Nanobody design against a Flavobacteriaceae RES domain-containing protein

The target was a RES domain-containing protein from Flavobacteriaceae, and the binder was a nanobody (VHH).

Target sequence: MFEDISSRSPLGFGIGGARWNHSGIPLIYVSNFSSIVINEILSIKGSVVAKSNWILATLEIDESSILFLRDTDMPKDWNHRPSGKSTKDIGSKWAADQKSVCLGVPSARLNLSAYPTEHNLLINPLHPDFGKVVSMEKSESFSFQLNKN

Starting nanobody: QVQLQESGGGLVQPGGSLRLSCAASGLTFIIFRMGWFRQAPGKEREFVAMIEVFNGRTDYADSVKGRFTISRDNGKNTVYLQMDSLKPEDTAVYYCAAALSGRRDSGRAGGYSSWGQGTQVTVSS

Here is the predicted structure of the unmutated complex.
């Protein structure tokens, strides 16, 4: 999980919409590899990431708290840019139903064939078990090293 | 909301064979593992066999090794239990189970979150 310190955004979660949630539904987005997180941020923000200092947070998550969304029924627009209603509906319903603390989903930055081995996780901070199954392992400073030749 | 439906149970003589089937439907989430458990009257539910969906690894209870074979049909989300050389002590209700977590917990009922209704297998002369 990355946080842009220069923007002074609140740590944890916001209530704005993203690919898998409508506005007003708080979700935390993480990945099982830091390389995926880096790719996500670069894809969204581009070279301006090098103008900020970031924190890379590593979370420890109980594996039994994770359900993985089935890939064979993925909406055909699941990886479109900008993100559409179909994935927002799926993630928002999962969050409201509180079926699990975490939901595994594919990354739009990777081919679907990488899923579920490489994945994003949605974390529902409003789930009653959130504090029991998710904890901070470490956090460390991170800066993007982009060439400006 | 995975739904599991067993079939293929029945009455068979000792030494006979049966093939149980379990069809999974209502699949919103990935199934990582499917298994068979059984429960005889007055006894605890016990592990019989399991198969991991993605790598095909199987495991069996010692009491059924060499006699039972678990397999899966990739195209139909169906798991099978081929039961050969059946004995009276194999008499039980057989339950299909699905694990929606990647956590390995092959021998314990607690590692399975969805269960079928069960099918009766009776081995009697």

The target site comprised strand residues Ile66, Leu67, Phe68 and Leu103, helix residues Glu63, Ser64 and Trp94, and loop residues Asp62, Leu69, Arg70, Lys99, Tyr115 and Pro116. Numbering is sequential along each chain and follows no antibody scheme. All structures and outcomes here were computed, and no affinity was measured. Each design was made from, and compared with, the best one so far, called the template. The first template, the starting nanobody, could not be placed reliably on the target.

The first design combined L27Q and F29W in CDR1, which, per the model, probably lowered affinity. One mutation made a greasy side chain polar and the other enlarged an aromatic ring. Neither this design nor the template docked convincingly, so contacts offered no explanation.

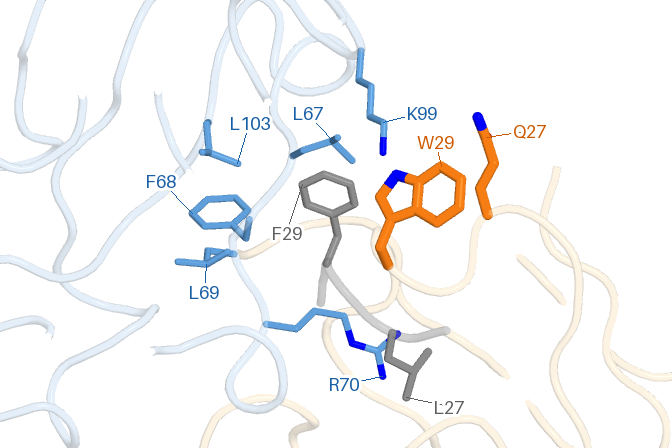
L27Q and F29W with target Leu67, Phe68, Leu69, Arg70, Lys99 and Leu103, showing old side chains in gray, new ones in orange and target residues in blue. Only one of the repeated predictions is pictured each time, with dashes for its possible hydrogen bonds; only those that persist from model to model count as bonds in the text.

F29I was predicted to impair binding. It exchanged the CDR1 ring for a smaller, branched side chain, and the nanobody's position remained too uncertain to say why that mattered.

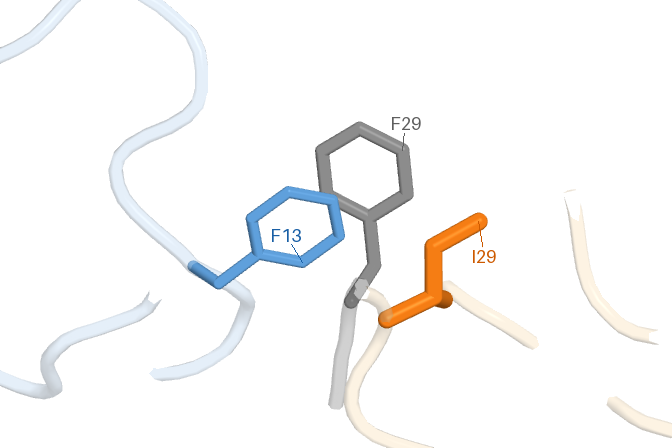
F29I near target Phe13, with the old binder laid onto the new pose.

Between the template and a design carrying F29V and F32L, the better predicted binder was the template. Two CDR1 rings became aliphatic side chains, again without a dependable pose, and their effects could not be separated.

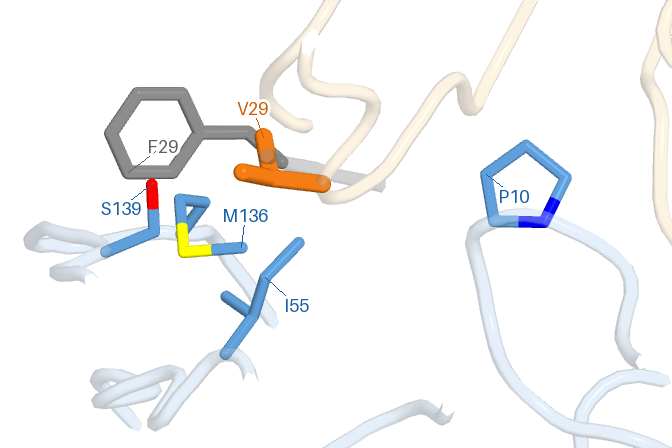
F29V with target Pro10, Ile55, Met136 and Ser139, with the old binder laid onto the new pose.

According to the model, G102T in CDR3 probably raised affinity greatly, and it became the template. The nanobody now had a defined pose, with CDR1 lying along target residues Leu67 to Arg70. Thr102 itself only grazed target Glu63 and Phe68, which seemed too little to explain the gain. Replacing a flexible glycine may have steadied the loop.

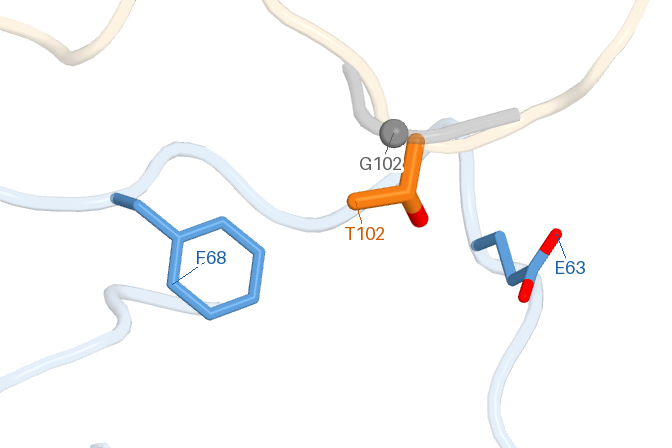
G102T with target Glu63 and Phe68.

F54I in CDR2 probably made no real difference to predicted binding, and was not kept. Phe54 had no consistent contact, whereas Ile54 rested against target Pro116. That nonpolar pairing apparently added little by itself.

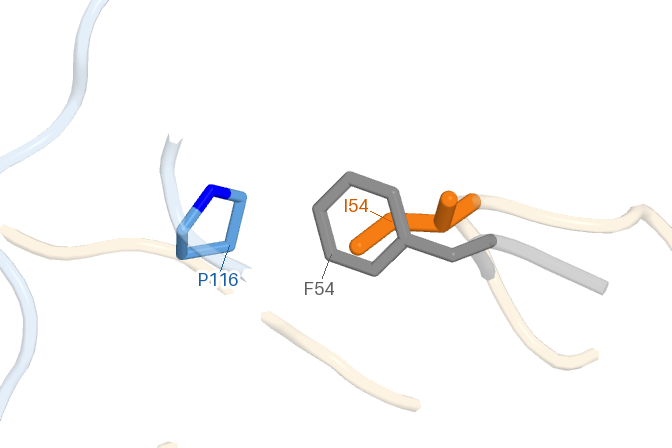
F54I with target Pro116.

Of the template and the V53I design, the template was by far the better modelled binder. Val53 in CDR2 had no regular contact with the target, yet one extra carbon there left the nanobody without a reliable pose. The contacts did not explain this.

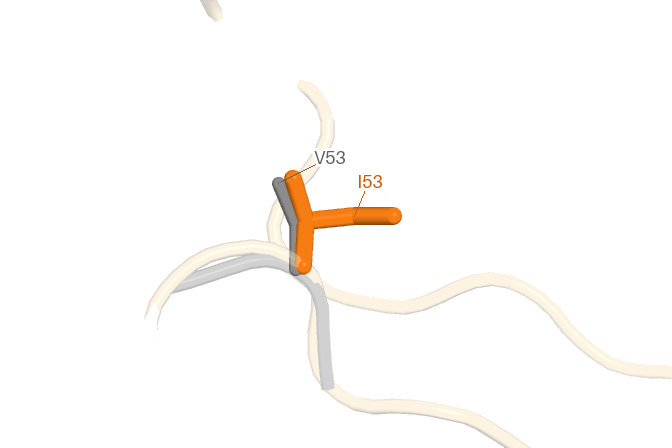
V53I laid onto the earlier design's pose, with no target residue close enough to be drawn.

Per the model, I30V together with S101R probably lowered affinity sharply. In CDR1, Ile30 had shared a backbone hydrogen bond with target Phe68 and nestled against Phe68, Leu69, Tyr115 and Pro116. In CDR3, Ser101 had hydrogen-bonded to the backbone of target Glu63. The pose became uncertain, which could have reflected the shorter valine, the bulky charged arginine or both.

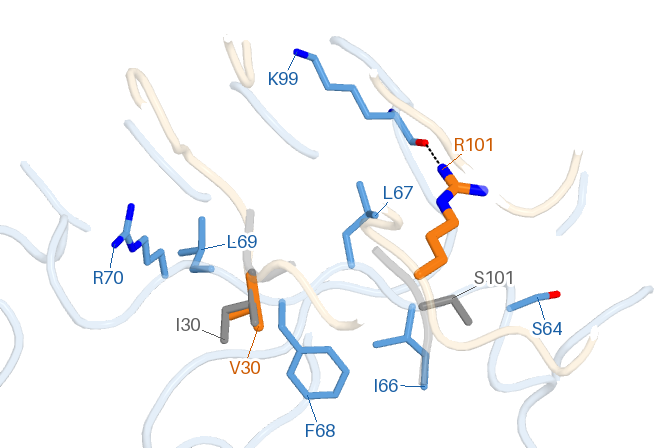
I30V and S101R with target Ser64, Ile66, Leu67, Phe68, Leu69, Arg70 and Lys99.

F29D was predicted to impair binding severely. Phe29 had lain against target Leu67, Phe68, Lys99 and Leu103, and with aspartate no reliable pose remained. A short, charged side chain presumably could not cover this mostly hydrophobic patch, even with a lysine nearby.

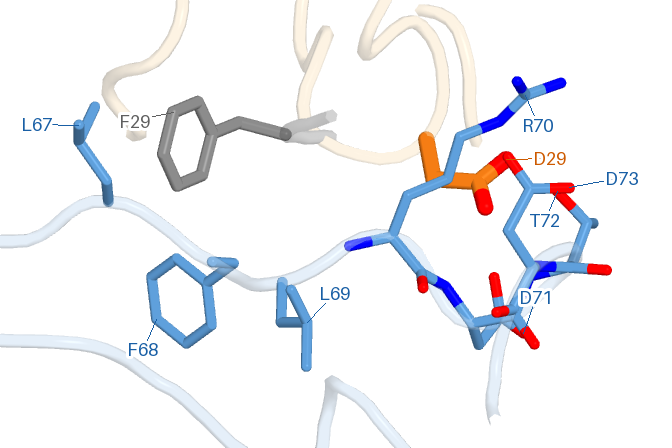
F29D laid onto the earlier design's pose, with target residues Leu67 through Asp73.

When S101G was compared with the template, the better predicted binder was the template. Serine's hydrogen bond to the target Glu63 backbone gave way to a faint contact with Ile66. Losing the hydroxyl, loosening CDR3 or both may have been responsible.

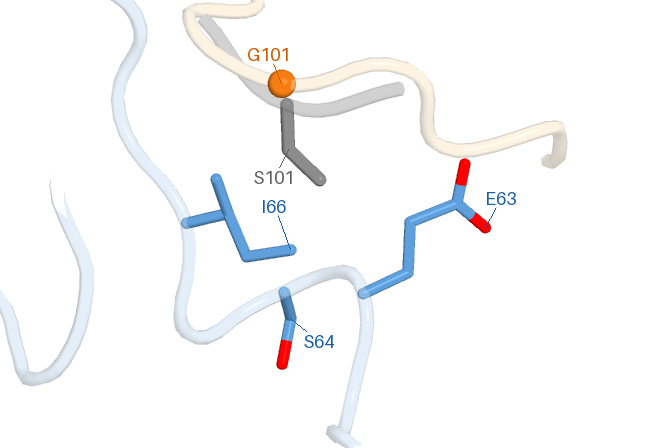
S101G with target Glu63, Ser64 and Ile66.

In the model, F29W alone probably left affinity about unchanged, so the template stood. Trp29 kept the contacts with target Leu67, Lys99 and Leu103 and traded Phe68 for Leu69. The patch appeared to accept a larger ring without rewarding it.

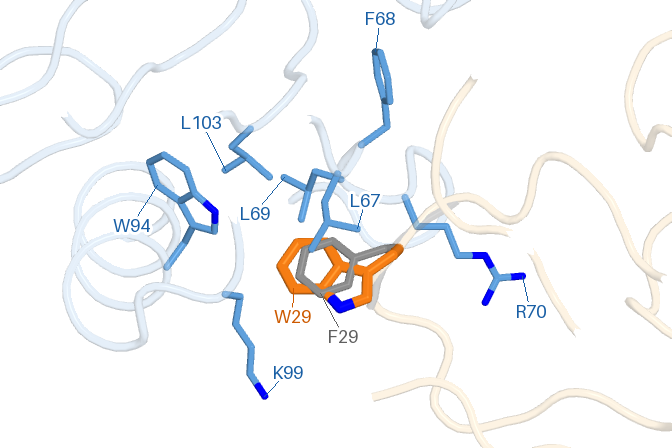
F29W with target Leu67, Phe68, Leu69, Arg70, Trp94, Lys99 and Leu103.

L27Q alone was expected to weaken binding greatly. Leu27 had leaned on target Arg70, and the glutamine design could not be placed with confidence. Arginine has a hydrocarbon stem beneath its charged tip, which leucine plausibly covered better than a polar amide could.

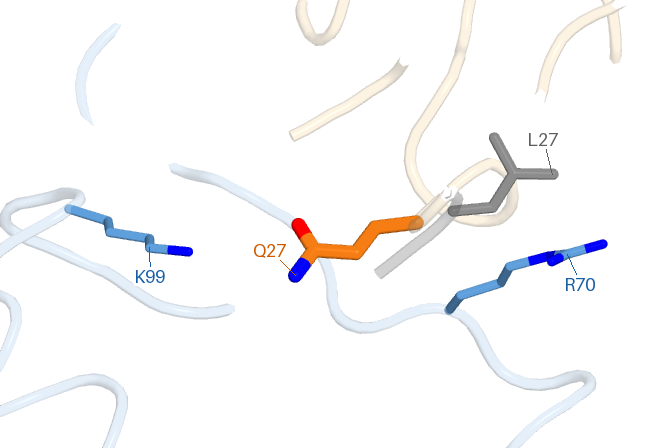
L27Q laid onto the earlier design's pose, with target Arg70 and Lys99.

Between the template and the I30E design, the template was the better predicted binder by a wide margin. The pose that had held Ile30 among target Phe68, Leu69, Tyr115 and Pro116 was lost. Glutamate could in principle make the same backbone hydrogen bond, so the likelier problem was burying a charge in nonpolar surroundings.

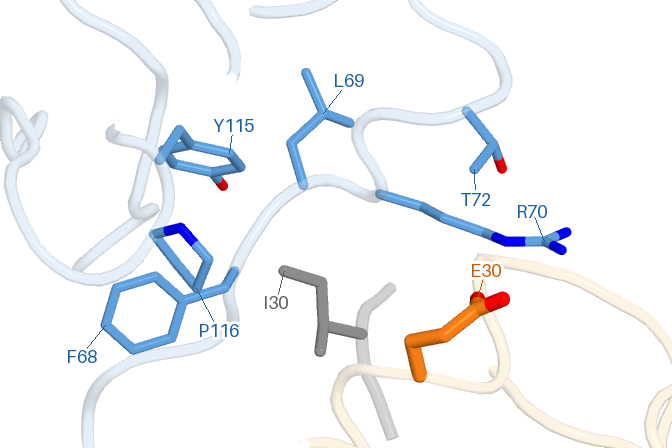
I30E laid onto the earlier design's pose, with target Phe68, Leu69, Arg70, Thr72, Tyr115 and Pro116.

Per the model, T28F with S101A probably reduced affinity steeply. Thr28 in CDR1 had paired its backbone with that of target Arg70, and Ser101 had bonded to the Glu63 backbone. No dependable pose survived. The new ring may have disturbed the pairing, and alanine lacked serine's hydroxyl, but neither mutation was tested alone.

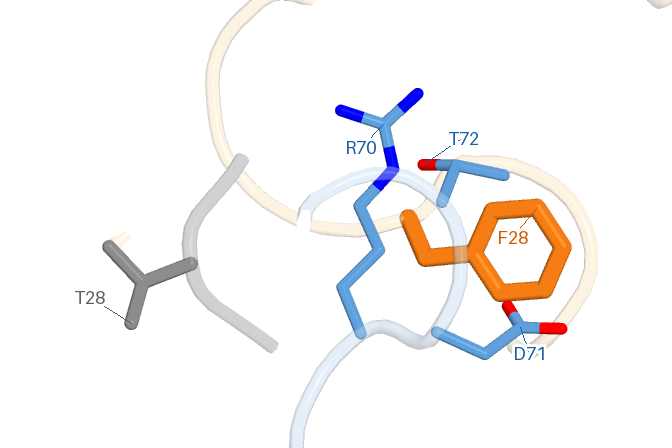
T28F laid onto the earlier design's pose, with target Arg70, Asp71 and Thr72.

T102I was predicted to impair binding. Ile102 pressed more fully against target Phe68 than threonine had, but lost the light contact with Glu63. More hydrophobic contact was therefore no guarantee of improvement, and a small polar side chain may have better suited a spot beside an acid.

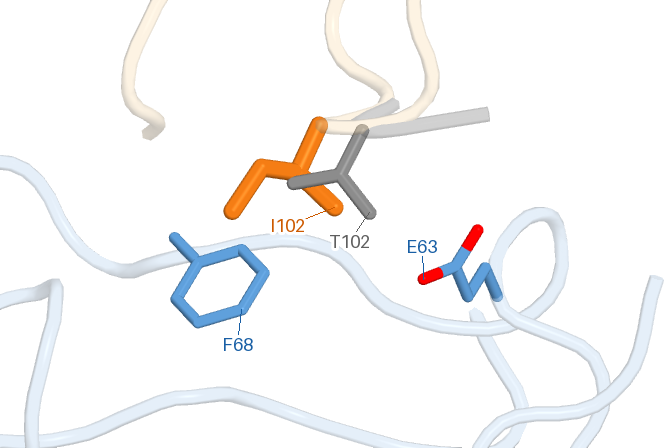
T102I with target Glu63 and Phe68.

Of the template and the F29Y design, the better predicted binder was F29Y, which became the new template. Tyr29 kept the ring contacts with target Leu67, Phe68 and Leu103 but no longer lay against Lys99, while binder Thr102 settled onto Phe68. No hydrogen bond appeared for the new hydroxyl, so the gain may have come from a subtle change in seating.

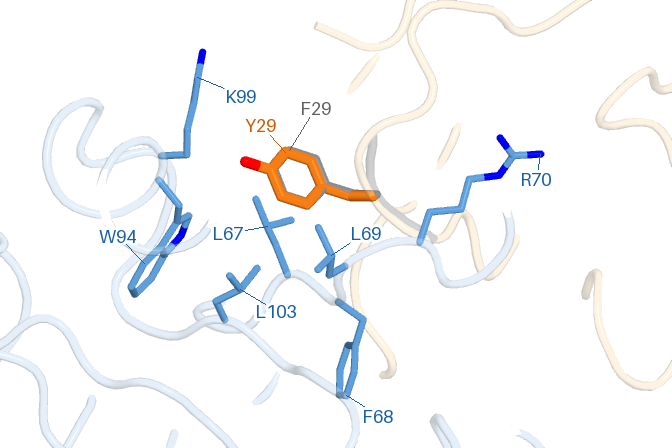
F29Y with target Leu67, Phe68, Leu69, Arg70, Trp94, Lys99 and Leu103.

According to the model, F32V in CDR1 probably lowered affinity. Phe32 had rested on target Phe68, which valine no longer reached consistently. Binder Leu100 and Thr102 also lost their contacts with target Leu67 and Phe68, respectively. New contacts from binder Phe54 to target Pro116 and binder Ser101 to target Ser64 did not compensate. The ring seemed to help seat both CDR1 and CDR3.

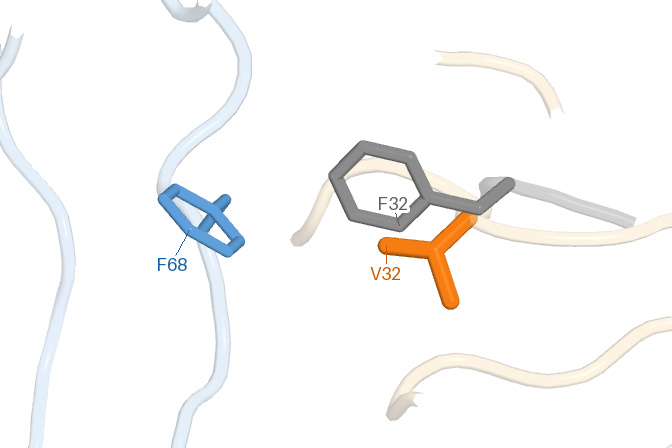
F32V with target Phe68.

V53I and F54I together were predicted to improve binding, and both were kept. Ile53, like valine, made no lasting contact, and Ile54 only brushed target Pro116, although binder Leu27 gained a backbone hydrogen bond to target Arg70. Singly, on the earlier Phe29 template, V53I had been strongly unfavorable and F54I neutral. The pair may have reshaped CDR2 jointly or depended on Tyr29, and neither could be credited alone.

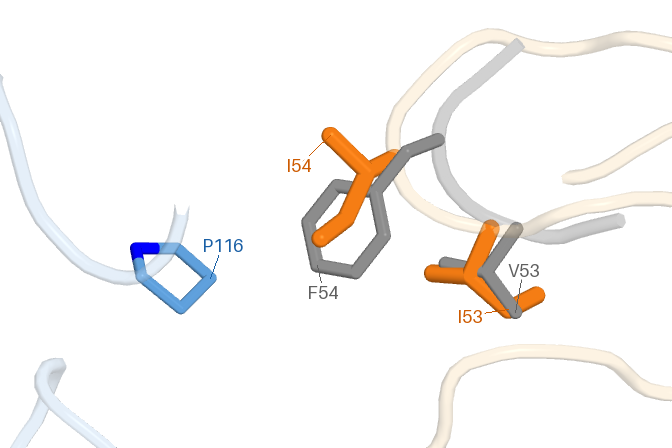
V53I and F54I with target Pro116.

That design was the best overall, carrying F29Y, V53I, F54I and G102T. It was predicted to bind far better than the starting nanobody, though its modelled interface was only moderately confident.

Final nanobody: QVQLQESGGGLVQPGGSLRLSCAASGLTYIIFRMGWFRQAPGKEREFVAMIEIINGRTDYADSVKGRFTISRDNGKNTVYLQMDSLKPEDTAVYYCAAALSTRRDSGRAGGYSSWGQGTQVTVSS

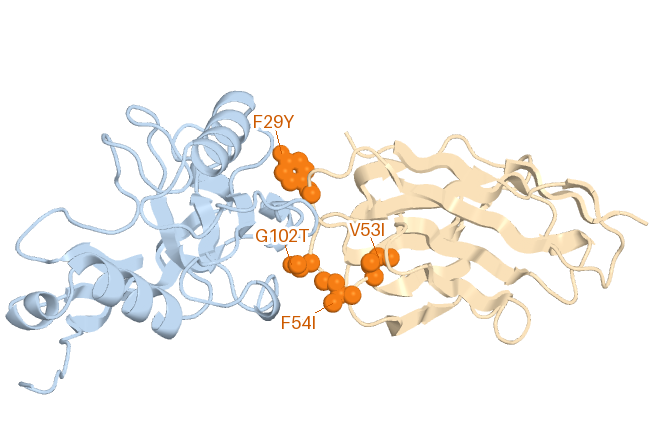
The final complex, with the target in pale blue, the binder in pale orange and the side chains that differ from the start as orange spheres.

Overall, the predictions favored a binder whose CDR1 ran along the target from Leu67 to Arg70, with backbone hydrogen bonds from binder Leu27 and Thr28 to Arg70 and from Ile30 to Phe68. The preferred side chains were leucine at 27 against target Arg70, an aromatic at 29 (best of all tyrosine) over Leu67, Phe68 and Leu103, isoleucine at 30 reaching Tyr115 and Pro116, and phenylalanine at 32 on Phe68. In CDR3 they favored serine at 101 and threonine at 102 over glycine at either position or isoleucine at 102. Binder Leu100 on target Leu67 and a salt bridge from binder Arg103 to target Asp62 completed the interface, though neither was varied. The predictions argued against acids at 29 or 30, glutamine at 27 and a small side chain at 32, and supported isoleucine at 53 only alongside Ile54 and Tyr29.